Student: The target is a STAS domain-containing protein from Thiocapsa: MFASRQILNLELEEVDELAIIRLPDSQLTRLERDGFKTEMINIIGRGYRFFILDLSAVRFIDISALGAILSLLNTIGPNGRMVVCGLNHLLEDVFRLTNLNRVIEIQPDLAHARQALQAD

The starting nanobody is: QVQLVESGGGLVQAGGSLRLSCAASERISSFKSMGWFRQAPGKEREFVAAIGYYGGKTDYADSVKGRFTISRDNNKNTISLQMNSLKPEDTAVYYCAAARRFGTRSDEEKYDHWGQGTQVTVSS

A model of the two together, with the target as the first chain:
């Protein structure tokens, strides 16, 4: 029986065929990874191929969670798009040092992410 | 300039069917969504149906659910509206519309391009 908050650990806003996902927790680590991935796969299965992943509340992310984000990008496929936004300075450095900034589109905040996806 | 051209309007008896088509001057893949709106004499234009390009999600006004079907034909570069079980209350000018931005598909403000409209008249 599922007994967590409203949408598991994700705040979801649907705008047309765009899904805006906000992670309210300050950590995205191995402990949250499987639940996060499961919920994202469920949303992808509902037909969405365009995503904003808002990490503005997230203060810490580990290698396992970074791998999950990359795996989800692959699941979305070449005709889809994922924009990550709201990274704090530390997380920006993590994305840069792991070269994820070269394969995942990053915007400063939600407003810029919406503009990049023509959802403003 | 994007051009949207509606066709298939006309006079039909109540209970009958019509199929509207909308042809676009550029590939319909360039739009996030397309839809149909209608305006009866003396009334404001109202939402009828819309379809999203990527996931194919559809929306319908409550007044037409179960009777109207919106569809997309990528080969013909058109969208269509199959209208069954027509009622005199469906009498209106029907407009095709297209949006380049994501937004609420029933919200006419999100649609950037509009056709000239085609008259549908349903007689009792």
């Amino acid at each position: 029986m599922f007994a967590s908050r409203q949408i598991l650990n994700l705040e979801l806003e649907e705008v047309d065929e765009l899904a805006i996902i906000r992670l309210p927790d300050s950590q995205l680590t191995r402990l949250e990874r499987d639940g996060f991935k499961t919920e994202m796969i469920n949303i992808i299965g509902r037909g969405y191929r365009f995503f904003i992943l808002d990490l503005s509340a997230v203060r810490f992310i580990d290698i396992s969670a970074l791998g999950a984000i990359l795996s989800l990008l692959n699941t979305i496929g070449p005709n889809g798009r994922m924009v990550v936004c709201g990274l704090n300075h530390l997380l920006e450095d993590v994305f840069r040092l792991t070269n994820l900034n070269r394969v995942i589109e990053i915007q400063p905040d939600l407003a810029h992410a919406r503009q990049a996806l023509q959802a403003d | 300039q994007v051009q949207l051209v509606e066709s298939g309007g006309g006079l039909v008896q109540a209970g009958g069917s019509l199929r509207l088509s909308c042809a676009a001057s550029e590939r319909i893949s360039s739009f996030k969504s397309m839809g149909w709106f209608r305006q009866a004499p003396g009334k404001e234009r109202e939402f009828v149906a819309a379809i999203g390009y990527y996931g194919g999600k559809t929306d319908y006004a409550d007044s037409v659910k179960g009777r109207f079907t919106i569809s997309r034909d990528n080969n013909k570069n058109t969208i269509s509206l199959q209208m069954n079980s027509l009622k005199p209350e469906d009498t209106a000018v029907y407009y095709c519309a297209a949006a380049r931005r994501f937004g609420t598909r029933s919200d006419e403000e999100k649609y950037d391009h509009w056709g000239q409209g085609t008259q549908v008249t349903v007689s009792s």

How does it sit?

Tutor: All structures and binding effects here are predicted; none of these binders has been made or tested. Numbering runs sequentially along each chain, without an antibody scheme. The binder's CDR2 backbone, from Y54 to K57, hydrogen-bonds to E17 in a target loop. In CDR3, F102 lies against a patch including target L18 and F50, and R105 pairs with target D16. CDR1's K32 hydrogen-bonds to target Q118. This design is our initial reference.

Student: What does Y54F/F102H do to the binder?

Tutor: Y54 contacts target F50 and makes backbone hydrogen bonds to E17 and R49. F102 touches target D16, E17, L18, F50 and A119, and bonds backbone to backbone with Q118. The variant is predicted to bind worse, with no reliable pose. Histidine may be too polar here, but neither edit is isolated.

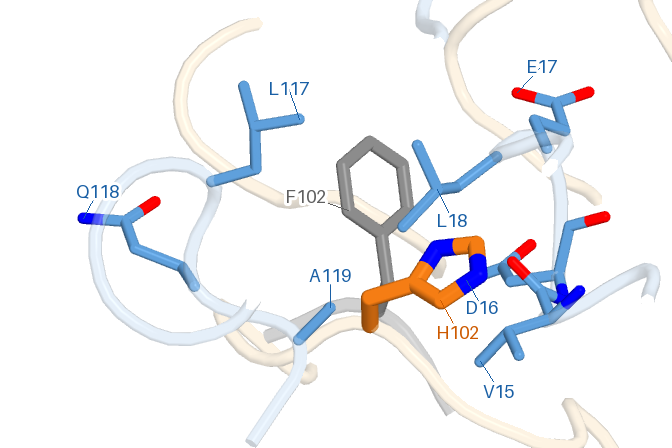
F102H on the earlier pose near target L18 and Q118, with the old side chain gray, the new orange and target residues blue. Each close-up shows one of several predicted models, with close polar atoms joined by dashes; the text follows the consensus of the predictions, so the two can differ.

Student: And Y54E/F102D, replacing the same two rings that meet target F50?

Tutor: The predicted effect is negative, and the placement uncertain. Two carboxylates probably sacrifice hydrophobic packing and repel target D16 and E17.

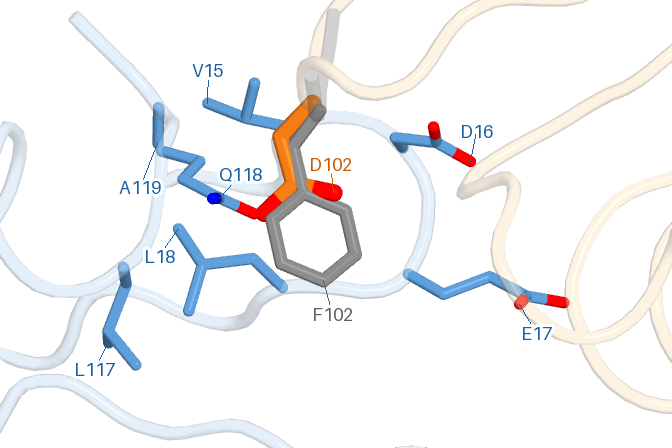
F102D on the earlier pose, near target D16, E17 and L18.

Student: G55 bonds to target E17 through its backbone. What about G55Y?

Tutor: It is predicted to be deleterious. No dependable pose emerges, though a bulky ring may simply not fit here.

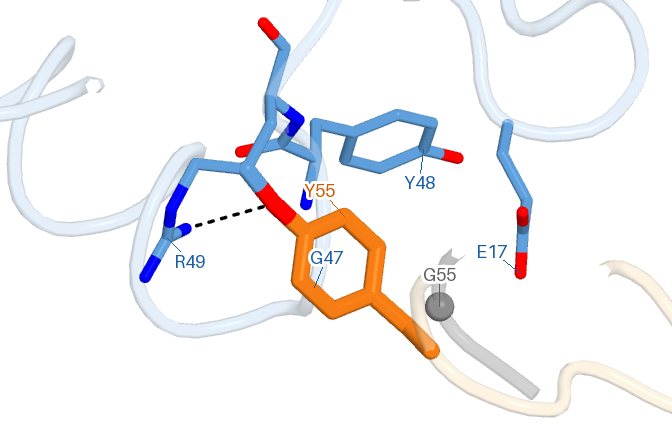
G55Y beside target E17 and Y48.

Student: G56 also offers its backbone to target E17. How does G56A fare?

Tutor: It is predicted to impair binding, leaving the contacts unresolved. Perhaps the loop uses a backbone shape that glycine adopts more easily.

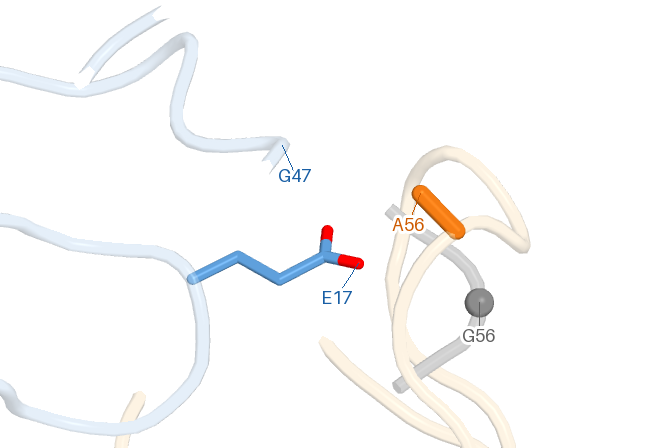
G56A beside target E17 and G47.

Student: G52 only grazes target E17. What happens with G52H?

Tutor: This variant is predicted to bind worse and cannot be placed confidently. A ring might crowd the neighboring loops.

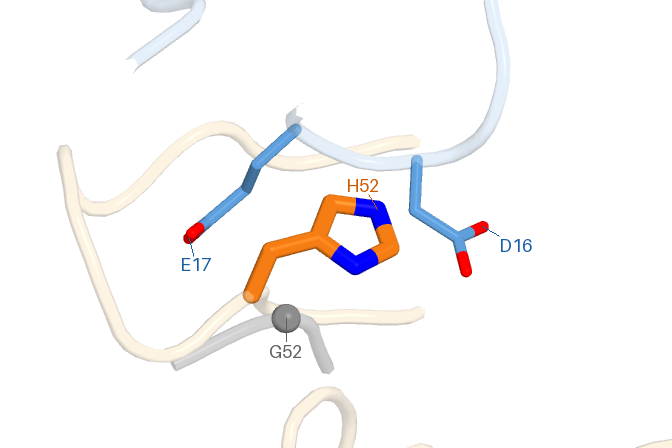
G52H near target D16 and E17.

Student: What about K57P?

Tutor: K57 rests against target E17 and Y48, hydrogen-bonds to R46's backbone, and uses its own backbone to bond with E17. The predicted effect is negative, with no settled pose. Proline lacks an amide hydrogen and restricts the backbone, either of which could disturb CDR2.

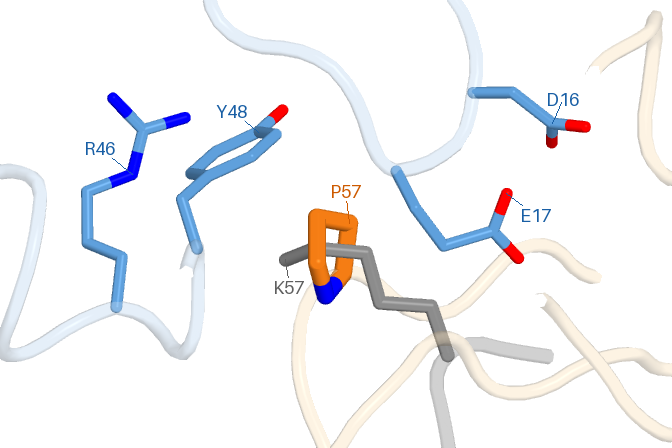
K57P near target E17, R46 and Y48.

Student: Y54F/R105L changes the ring on target F50 and the salt bridge to target D16. What follows?

Tutor: The pair is predicted to be deleterious, and its contacts are unclear. Losing the charge pair is a plausible cause, but Y54F could contribute.

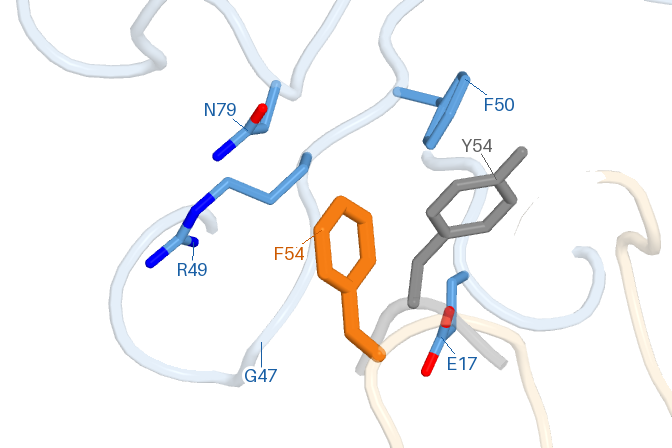
Y54F beside target R49 and F50.

Student: And R101L/F102L?

Tutor: R101 leans on target Q118, while F102 covers target L18 and F50. Together the edits are predicted to impair binding, without a trustworthy pose. Leucine may fill the patch less well than a flat ring, although losing R101 could also matter.

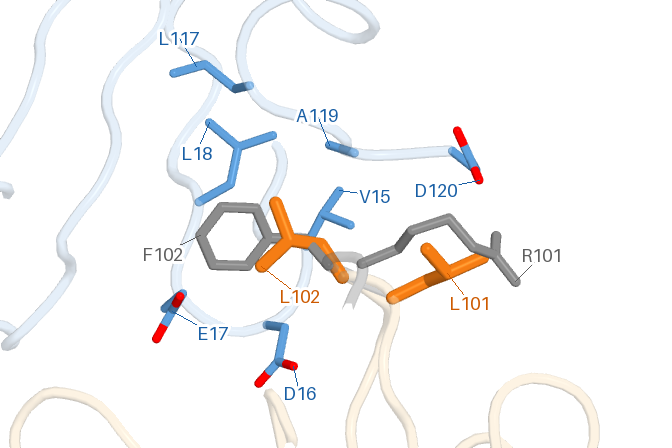
R101L/F102L near target L18, L117 and D120.

Student: What does F102W do on that same patch?

Tutor: It is predicted to bind worse. Its placement is uncertain, but the larger ring may exceed the available space.

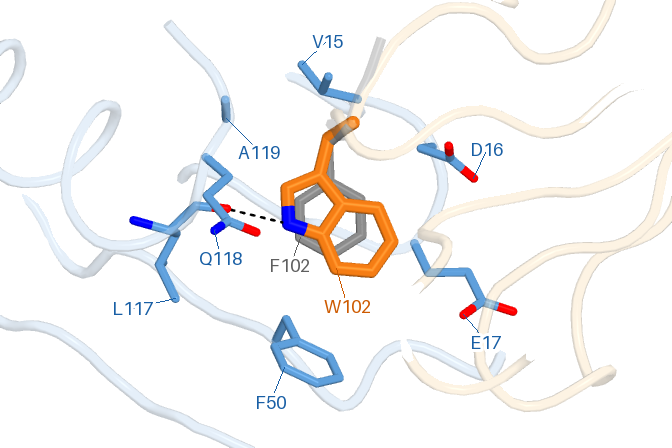
F102W near target F50, L117 and Q118.

Student: How about Y54N/R105H, again at the contacts with target F50 and D16?

Tutor: The predicted effect is negative, and no clear pose results. Asparagine removes a ring, while histidine is shorter than arginine and mostly uncharged; either could be responsible.

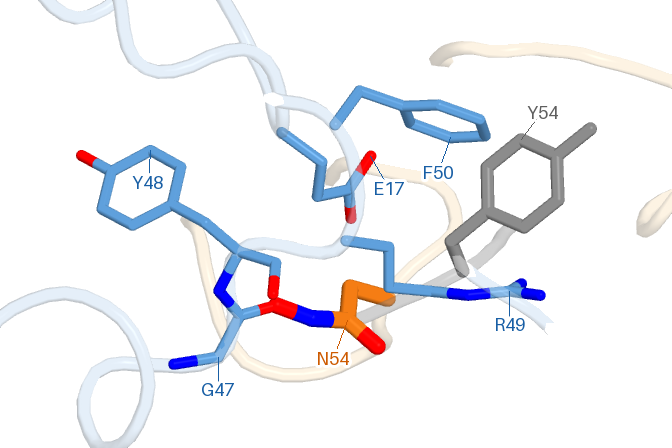
Y54N beside target E17, R49 and F50.

Student: And K57S, where lysine lies along target E17 and Y48?

Tutor: Serine is predicted to be deleterious, with the interface poorly defined. Unlike proline it keeps the amide hydrogen, so lysine's reach or charge probably matters too.

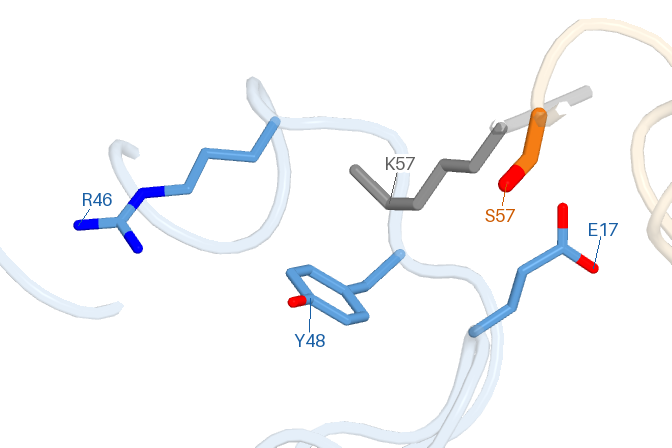
K57S near target E17, R46 and Y48.

Student: S33 just brushes target D16, as Y53 does target E17. What comes of S33T/Y53L?

Tutor: It is predicted to improve binding and becomes the reference. T33 hydrogen-bonds to target D16, L53 still makes little contact, and K57 loses its bond to target R46. Threonine's branch may orient its hydroxyl toward the carboxylate, but the two edits' contributions cannot be separated.

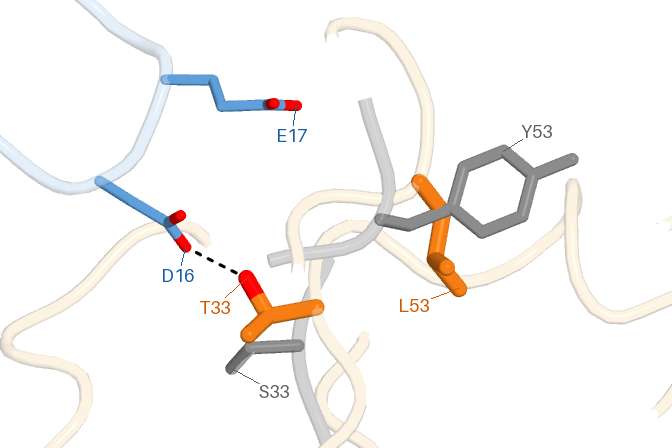
S33T/Y53L beside target D16 and E17.

Student: On that reference, what about G55T, where glycine's backbone bonds to target E17?

Tutor: It is predicted to bind far better and is carried forward. T55 keeps the backbone bond, adds a side-chain hydrogen bond to target E17, and nestles against E17 and Y48. Elsewhere, binder K32 trades its bond to target Q118 for packing against E17 and F50. Binder G56 and K57 lose their backbone bonds to target E17, while K57 gains a salt bridge to target E14. Threonine seems compact enough to supply a hydroxyl and packing surface where tyrosine may be too large.

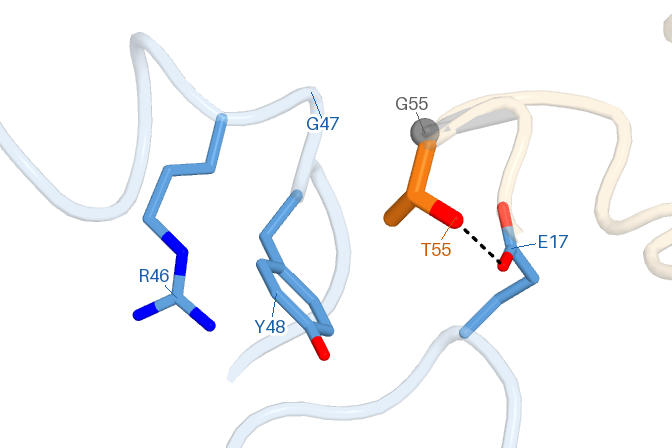
G55T near target E17 and Y48, with the two binders overlaid.

Student: R100 has no consistent contact with the target. What does R100V do?

Tutor: It is predicted to be neutral, so the reference keeps arginine. Valine only skims target D120, suggesting that this position adds little to the interface.

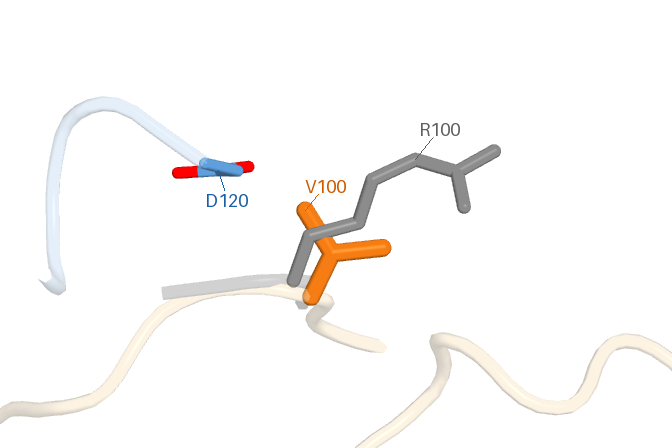
R100V near target D120.

Student: And G52K, at the glycine lightly touching target E17?

Tutor: The predicted effect is strongly negative, with no credible pose. Lysine might seem suited to an acidic loop, but this result and G52H together suggest too little room for a large side chain.

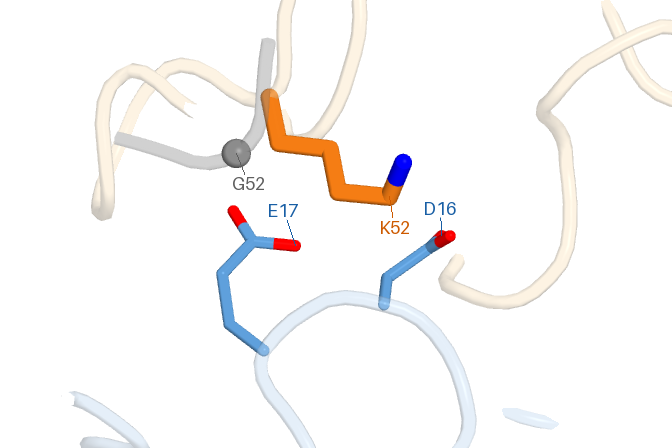
G52K near target D16 and E17.

Student: Which design comes out best overall?

Tutor: The one carrying S33T/Y53L/G55T, predicted to bind far better than the start, with a confidently modelled interface: QVQLVESGGGLVQAGGSLRLSCAASERISSFKTMGWFRQAPGKEREFVAAIGLYTGKTDYADSVKGRFTISRDNNKNTISLQMNSLKPEDTAVYYCAAARRFGTRSDEEKYDHWGQGTQVTVSS

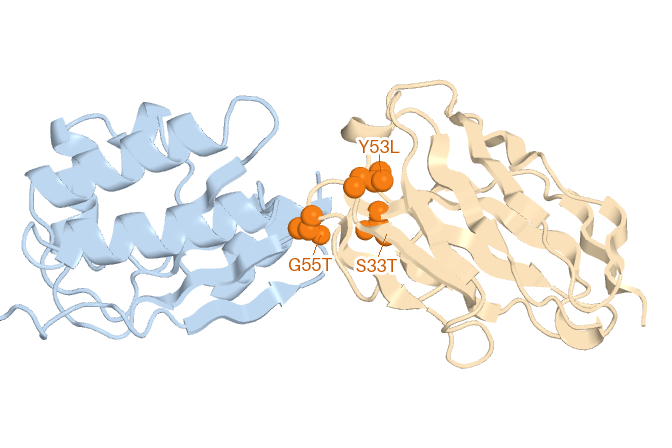
The final complex, with the target pale blue, the binder pale orange and the S33T/Y53L/G55T side chains as orange spheres.

Student: So what does this target want from a binder?

Tutor: The predictions favor hydrogen-bond donors and positive charges around its acidic residues. Binder T33 bonds to target D16, and T55, the clearest single gain, to target E17. Salt bridges join binder R105 to target D16 and E17, binder K110 to D16, and binder K57 to E14. Alongside, the binder's Y54 and F102 rings cover target F50, with phenylalanine preferred to tryptophan at 102.

They also favor keeping glycine at binder positions 52 and 56 and lysine at 57, while avoiding a bulky ring at 55 or a pair of acids at 54 and 102.